Side-chain replacements in a minibinder against a Bacillota sporulation protein

The target was a sporulation protein from Bacillota, or possibly one domain of it: MKLINEFTFDFDITGPKVTASANAAIIENVLRVVLISDTSVTVDTGRFYVTVKGSRFVISEIWEGRMELEGKIEGIEFYKALGKD

The starting design was a helical minibinder of 94 residues: GEAEVRAAMREFIRVLNKMLRDQLLIMERGDSSGAAATMREAEQFDEDAHAVLERNPGGSPAARLARELLPVQRGSLNLLKRLYEEAEAEKAAN

This is the structural model for those sequences.
């Protein structure tokens, strides 16, 4: 049953994780916050930087590796900068 | 302990959200009327955090939190200052 193994094997619960709707996002496994503005939030999750883009951002919570924000969510980007890993 | 650190985090978030609101008001409506007061409050928070760091170079929990969040808060403050200065210059040109 390869489908179960591919799903389970590819899911890395320790990597960057973003849960989002059109008007809210939760970012987990945050090691540090890089940038916060009303249109862009960038965090360092270790292996990847994660950027959430949108508008009218309000920060609801930052605690224990987790950031919660509200606002219009327009894009979520993951990138690995030179020197990470 | 944890209650103290969480209270400090709430204060950081409160000041940060005020800055985000004023950034939005300037960008969308040219409304800079609240920005000066918000910048003063953010500068006071920055001064308080720096004072804690000077007294605690090895890092209490509060000092560690302030050290990690200071660049983020300062970046948001610098953006608000730029927006404010541009908005004020536009008013003076009229």
């Amino acid at each position: 049953m390869k489908l179960i193994n591919e799903f389970t094997f590819d899911f890395d619960i320790t990597g960057p994780k973003v849960t989002a709707s059109a008007n809210a996002a939760i970012i987990e496994n945050v090691l540090r916050v890089v940038l916060i503005s009303d249109t862009s939030v960038t965090v360092d999750t270790g292996r990847f930087y994660v950027t959430v883009k949108g508008s009218r951002f309000v920060i609801s919570e930052i605690w224990e590796g987790r950031m919660e924000l509200e606002g219009k969510i327009e894009g979520i980007e993951f990138y690995k900068a030179l020197g990470k890993d | 302990g944890e209650a103290e650190v969480r209270a400090a985090m709430r204060e950081f978030i409160r000041v940060l959200n005020k800055m985000l609101r004023d950034q939005l008001l300037i960008m969308e409506r040219g409304d800079s009327s609240g920005a000066a007061a918000t910048m003063r409050e953010a500068e006071q928070f920055d001064e308080d955090a720096h004072a804690v760091l000077e007294r605690n170079p090895g890092g209490s929990p509060a000092a560690r939190l302030a050290r990690e969040l200071l660049p983020v808060q300062r970046g948001s403050l610098n953006l608000l200052k730029r927006l404010y200065e541009e908005a004020e210059a536009e008013k003076a040109a009229n």

The site was built around two strand segments of the target, one running from Val33 to Ser37 and the other carrying Val58, Ile59, Glu61, Ile62 and Trp63. Their surface was largely hydrophobic, with Asp38, Arg56 and Glu64 in the adjoining loops. Binder helix 1 lay across it, from Val5 and Arg6 on target Trp63 to a salt bridge between Glu28 and target Arg56, while helix 3 set Val72 against target Val33 and Ile36.

All structures and binding effects here were computed, not measured. Each variant was compared with its parent, the best design up to that point.

1. Replacing Glu2 with Phe and Glu28 with Val lowered computed binding. These residues sat at opposite ends of helix 1, Glu2 near the like charge of target Glu64 and Glu28 paired with target Arg56. Losing the salt bridge may have outweighed any relief from repulsion, but the variant could not be placed reliably on the target, and the two effects could not be separated.

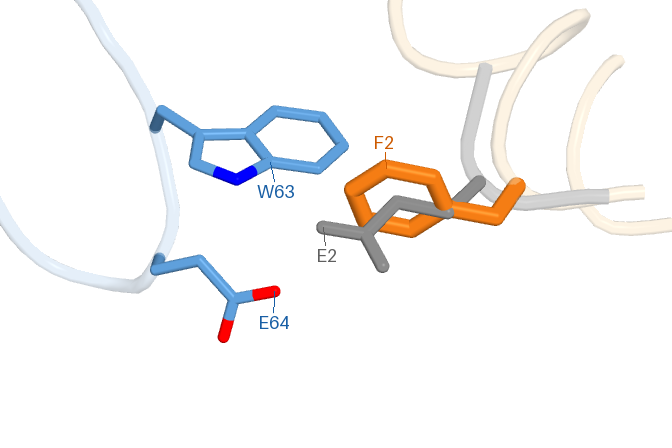
Glu2 to Phe near target Trp63 and Glu64, with the old side chain gray, the new one orange and target residues blue. Dashes in these pictures mark polar contacts in a single prediction; the text goes by what most predictions agree on, which may be fewer bonds.

2. Leu16 to Arg had a strongly negative predicted effect. From the middle of helix 1, the leucine had rested on target Ile36 and Ile59, spanning the strands. No dependable bound arrangement emerged with arginine, probably because its long, charged side chain was poorly accommodated between hydrophobic residues that offered no compensation for lost hydration.

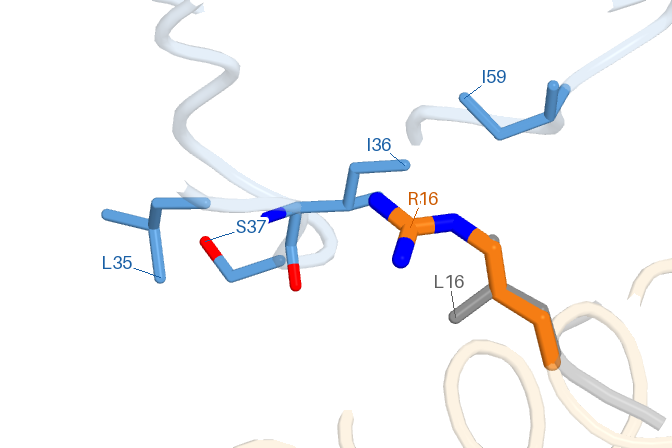
Leu16 to Arg, with the variant laid onto the parent's pose beside target Leu35, Ile36, Ser37 and Ile59.

3. Met9 to Phe together with Phe12 to Lys made the design less likely to bind, by the model. Both original side chains, a turn apart on helix 1, had leaned on target Ile62. The variant's position on the target was uncertain. A charge in place of the ring at 12 could have spoiled this nonpolar patch, as could a rigid ring at 9.

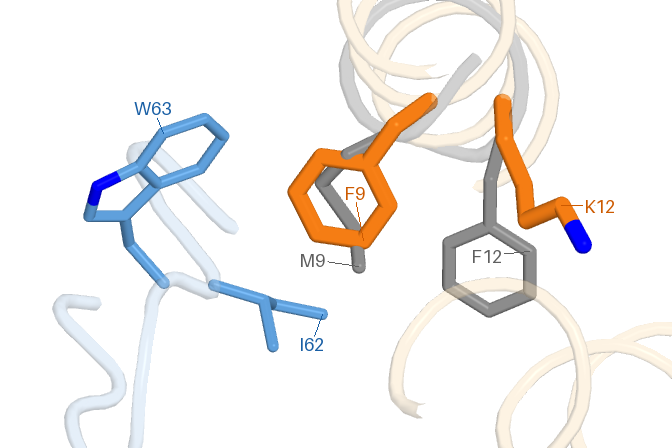
Met9 to Phe and Phe12 to Lys, with target Ile62 and Trp63.

4. With Leu16 changed to Ile, computed binding went up sharply, and this variant became the parent. Isoleucine touched target Ile36 but no longer reached Ile59. Elsewhere, binder Phe12 gained contact with target Ile36, Val72 met target Val34, and Gln23 hydrogen-bonded to the backbone of target Asp38. Moving the side-chain branch closer to the helix, at the same size and hydrophobicity, may have let the surrounding face settle better.

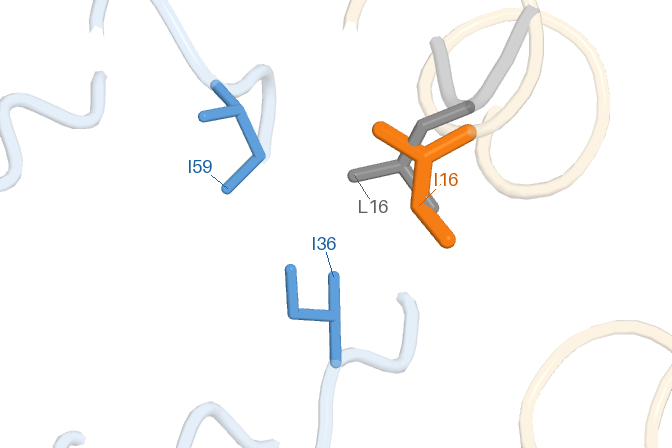
Leu16 to Ile, with target Ile36 and Ile59.

5. The predicted effect of Met27 to Arg was large and positive, and the replacement was carried forward. Near the end of helix 1, methionine had only grazed target Asp38, whereas arginine lay against it and formed a salt bridge, a likely source of the gain. Binder Leu20 also reached target Ile59, and the Leu24 backbone bonded to target Asp38, although the start of the helix lost contact with target Trp63.

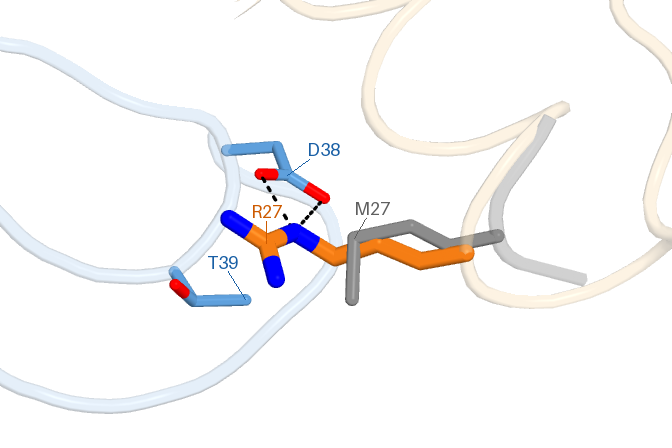
Met27 to Arg, with target Asp38 and Thr39.

6. Asn17 to Tyr sent computed binding steeply down. Midway along helix 1, asparagine had contacted target Val58 and Ile59 and hydrogen-bonded to the latter's backbone. Tyrosine kept only the Val58 contact, and binder Ser76 lost its bond to the backbone of target Ile36. The short amide apparently suited the exposed strand backbone in a way that a bulky phenol could not.

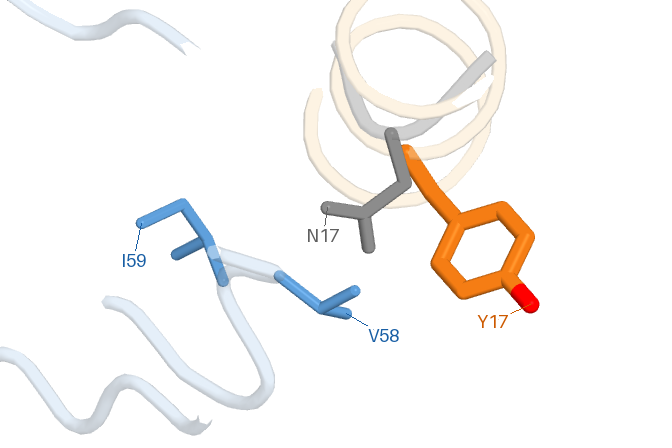
Asn17 to Tyr, with target Val58 and Ile59.

7. Changing Met9 to Leu left computed binding about the same, so the parent stood. In that parent, this early helix 1 residue only brushed target Ile62, and leucine made no consistent target contact. There seemed to be little here to lose.

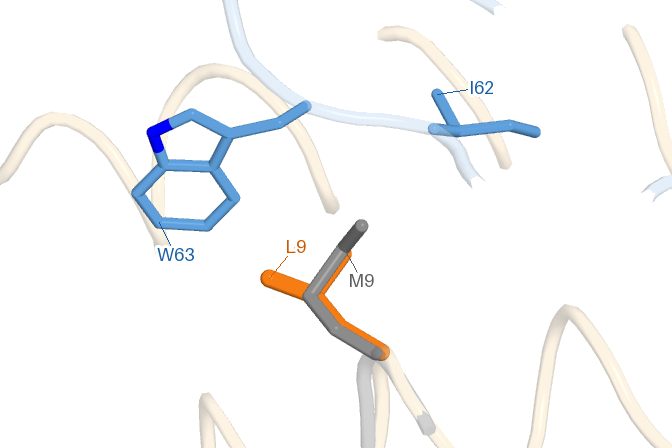
Met9 to Leu, with target Ile62 and Trp63.

8. Leu24 to Ala combined with His50 to Gln made binding more likely, by the model, and both entered the parent. Like leucine, alanine contacted target Arg56 and hydrogen-bonded through its own backbone to target Asp38. Position 50, on helix 2, had no lasting target contact with either side chain. Binder Glu2 and Val5 regained target Trp63, while Leu65 left target Ile62 and Trp63. A smaller residue at 24 may have let helix 1 reseat, but neither replacement was tested alone.

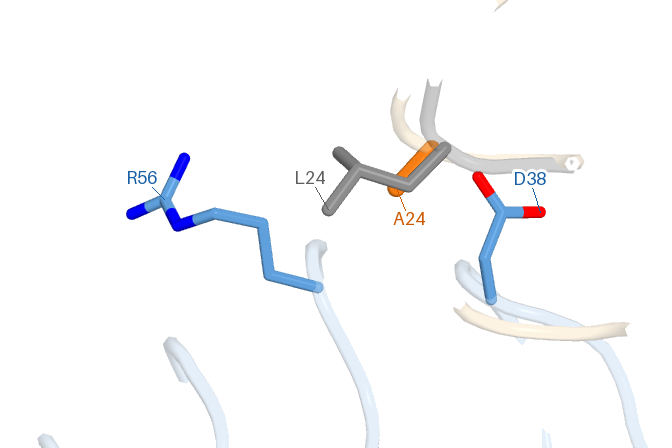
Leu24 to Ala, with target Asp38 and Arg56.

9. Arg27 to Lys was essentially neutral in its predicted effect, and arginine was retained. Lysine preserved the salt bridge to target Asp38, though arginine's contact with target Thr39 and the backbone bond from binder Ala24 were lost. Taken with the methionine comparison, this suggested that positive charge mattered more here than the shape of the group carrying it.

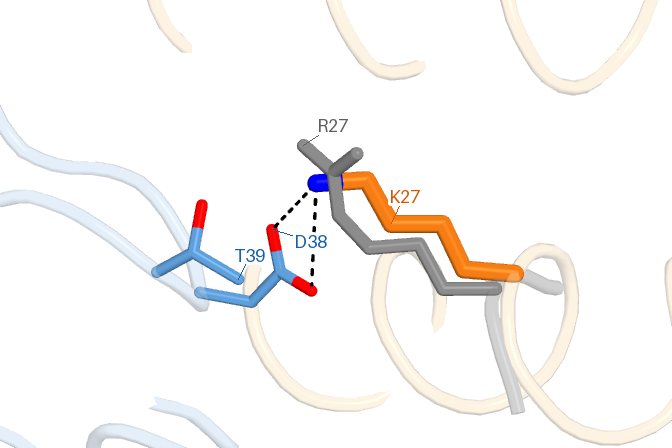
Arg27 to Lys, with target Asp38 and Thr39.

10. Computed binding hardly moved with Leu79 to Met, which was not kept. This helix 3 leucine lay at the margin of the site, just within reach of target Ser37 and Asp38, and methionine found no steady partner. Binder Val72 lost contact with target Val34 and Leu35 at no evident cost.

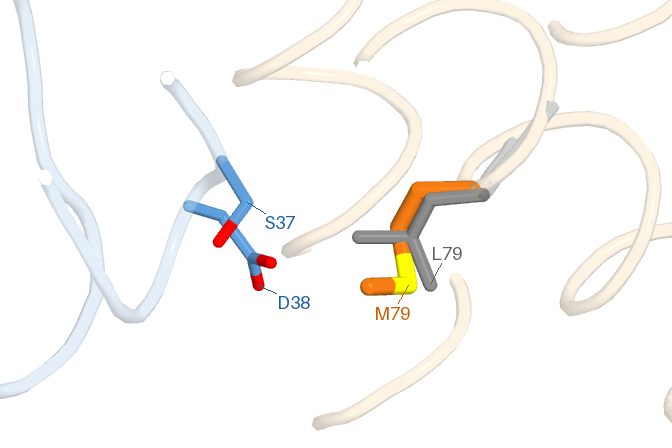
Leu79 to Met, with target Ser37 and Asp38.

11. Asn94 to Gln left the design about as likely to bind, by the model, and the parent was unchanged. Neither amide engaged the target from the binder's C-terminal loop, so an extra methylene presumably had nothing to act on.

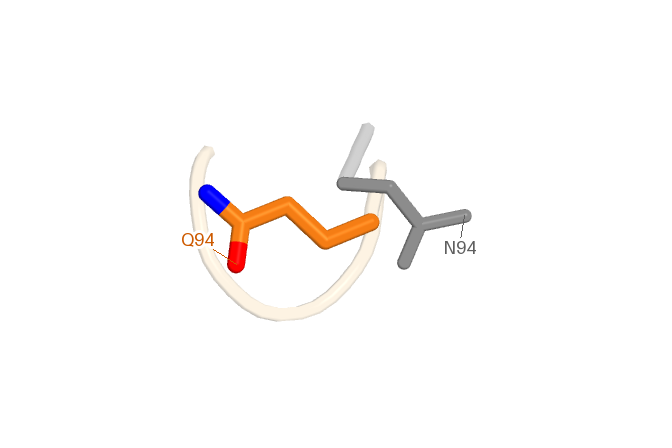
Asn94 to Gln, with no target residue close enough to be drawn.

12. For Ser76 to Arg, the predicted effect was negative. Serine, on helix 3, had hydrogen-bonded to the backbone of target Ile36. Arginine also made such a bond and touched target Ser37, while binder Glu68 and Leu69 gained contacts. However, binder Leu20 came away from target Ile36, Phe57 and Ile59. The longer side chain may have tipped the binder toward helix 3 at the expense of more valuable packing on helix 1.

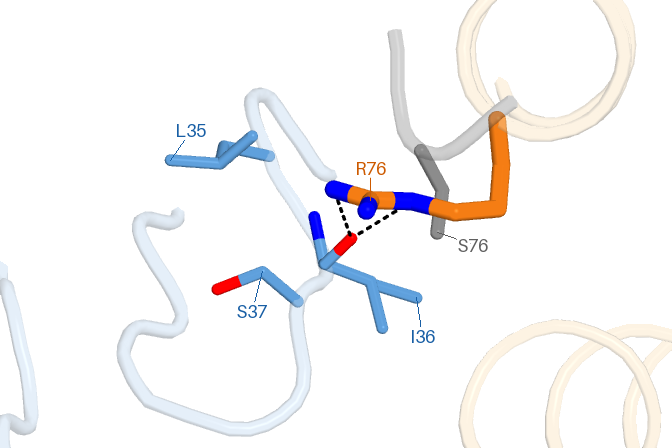
Ser76 to Arg, with target Leu35, Ile36 and Ser37.

13. Leu20 to Trp made the design far less likely to bind, by the model. Leucine had occupied the heart of the site, among target Ile36, Ser37, Asp38, Phe57 and Ile59. Tryptophan touched the same residues, but binder Phe12 and Ile16 lost target Ile36, and Val5 lost target Trp63. The indole was probably too large, propping helix 1 away from the surface despite new contacts from helix 3.

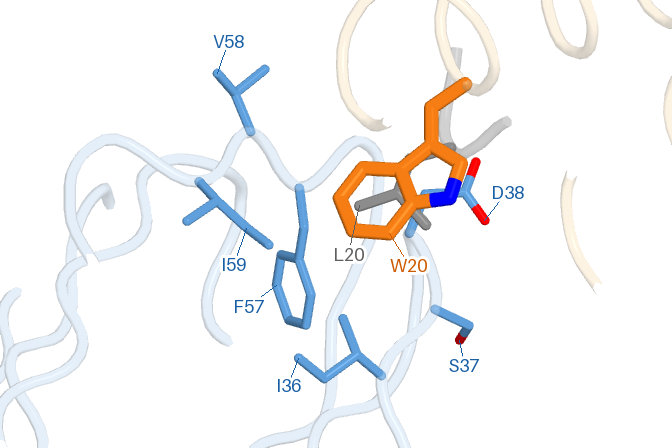
Leu20 to Trp, with target Ile36 through Asp38 and Phe57 through Ile59.

14. Pairing Val5 to Glu with Glu28 to Trp produced no clear change in computed binding, and neither was adopted. Glutamate lay against target Trp63 as valine had, and binder Met9 now reached that ring too. Tryptophan gave up the salt bridge to target Arg56 and scarcely met that residue. The bridge therefore looked dispensable, unless changes at the other end of the helix had offset its loss.

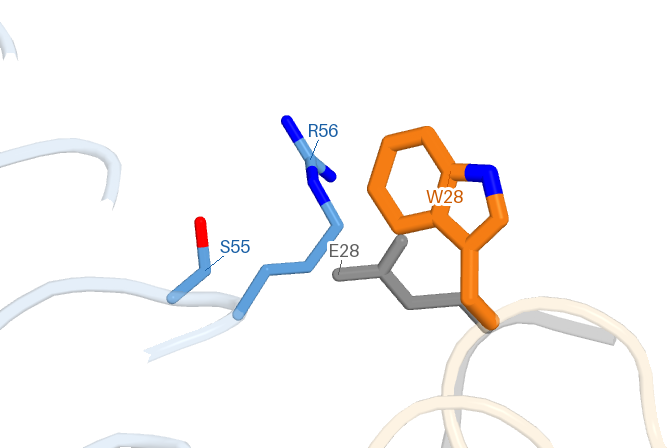
Glu28 to Trp, with target Ser55 and Arg56.

15. Computed binding fell a long way with Arg6 to Asn plus Val72 to His. Arginine had rested on target Trp63, which asparagine failed to hold, and binder Glu2 and Val5 left it as well. Valine had covered target Val33 through Ile36, whereas histidine contacted only Val33 and Val34, hydrogen-bonding to their backbones. Binder Arg64 also paired with target Glu64. The new polar interactions apparently did not repay the lost packing, though either replacement could have been responsible.

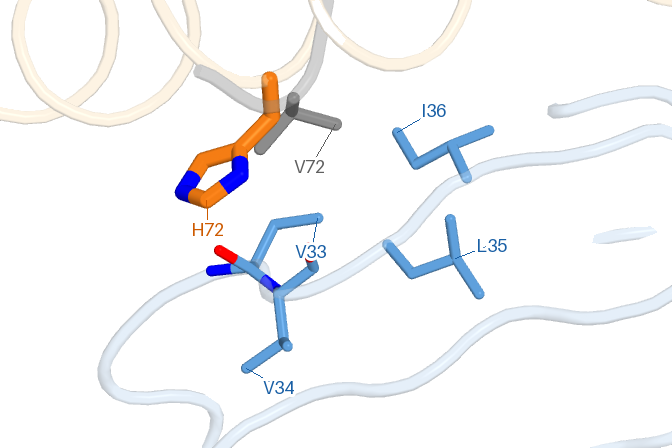
Val72 to His, with target Val33, Val34, Leu35 and Ile36.

16. Ser76 to Ala had no appreciable predicted effect, and serine stayed. Removing the hydroxyl removed the hydrogen bond to the backbone of target Ile36, leaving only a glancing contact. Since arginine had kept that bond and fared worse, small size seemed more important at this position than hydrogen bonding.

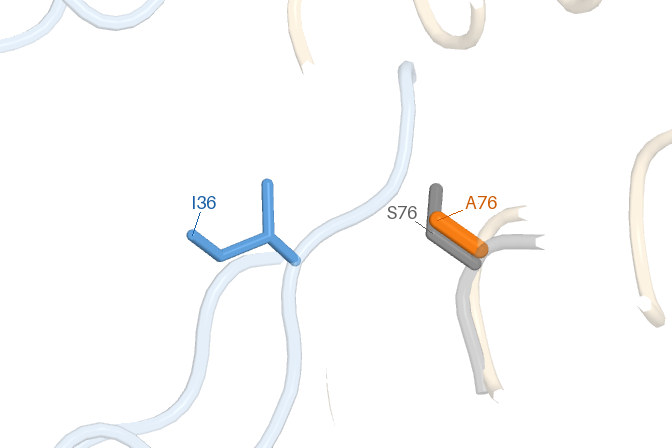
Ser76 to Ala, with target Ile36.

17. With Leu20 to Tyr and Gln23 to Met, the predicted effect was severely negative. Leucine had filled the space between target Ile36 and Ile59, and glutamine, a turn further on, had bonded to the backbone of target Asp38. No trustworthy complex was obtained for the variant. Tyrosine may have crowded the site as tryptophan seemed to, and methionine lacked the amide's hydrogen-bond donor, but their shares of the loss were unknown.

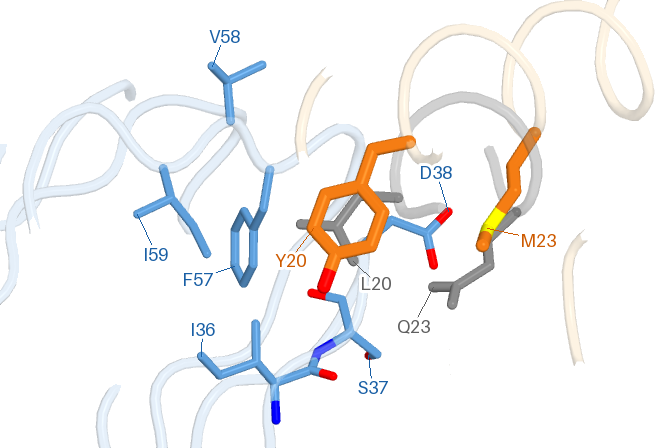
Leu20 to Tyr and Gln23 to Met, with target Ile36 through Asp38 and Phe57 through Ile59.

18. Ile16 to Phe alongside Ala24 to Val brought computed binding down. Phenylalanine still met target Ile36, and valine touched target Asp38 and Arg56 but lacked alanine's backbone hydrogen bond. Binder Glu2 and Val5 left target Trp63, while Pro61, Arg64 and Leu65 of the binder engaged target Glu64 or Ile62. Both replacements added bulk beneath helix 1, and either may have shifted its seating.

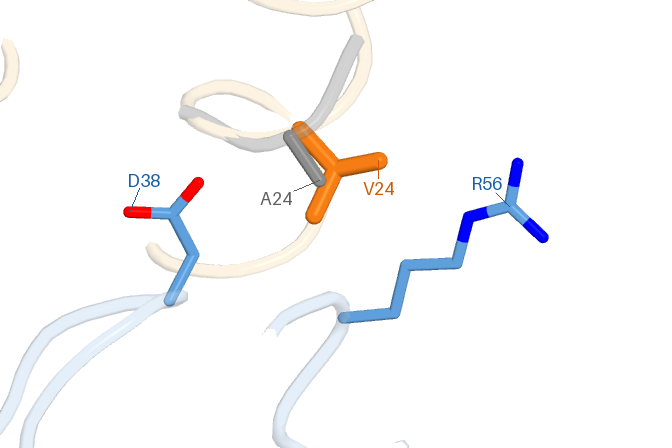
Ala24 to Val, with target Asp38 and Arg56.

The best design overall was variant 8, which carried Leu16 to Ile, Leu24 to Ala, Met27 to Arg and His50 to Gln. Its computed binding was far above that of the start, and its interface was predicted with confidence.

Its sequence was: GEAEVRAAMREFIRVINKMLRDQALIRERGDSSGAAATMREAEQFDEDAQAVLERNPGGSPAARLARELLPVQRGSLNLLKRLYEEAEAEKAAN

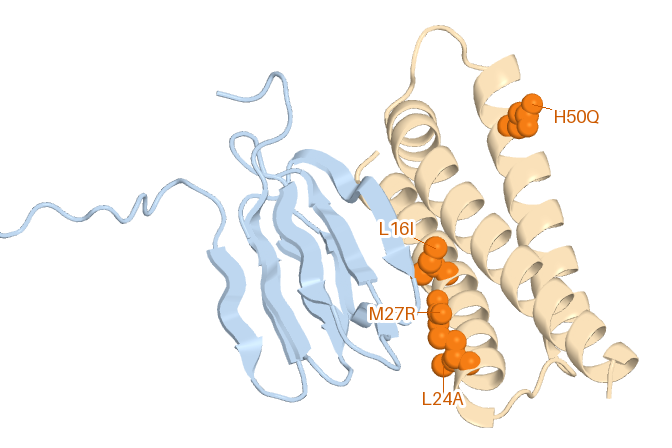
The whole final complex, with the target pale blue, the binder pale orange and the side chains that differ from the start as orange spheres.

For this target, the predictions favored a helix laying medium-sized aliphatic side chains on the surface around target Ile36 and Ile59, with isoleucine at binder position 16 and leucine at 20. Binder Phe12 and Ile13 extended that packing to target Ile62, and Val72 covered target Val33 through Ile36, although none of those positions was varied alone. Around this core, the predictions favored Asn17 for its bond to the backbone of target Ile59, and a positive charge at 27, arginine or lysine, opposite target Asp38. Support for binder Gln23 and a small residue at 24 came only from paired replacements. At 76, serine and alanine served about equally.

Binder positions 9, 79 and 94 tolerated conservative changes, and 5 and 28 tolerated a joint one. The predictions disfavored arginine at 16 or 76, tyrosine at 17 and a large aromatic ring at 20. Bulkier residues often brought new contacts elsewhere, but computed binding was best when the middle of helix 1 kept its fit against the target's strands.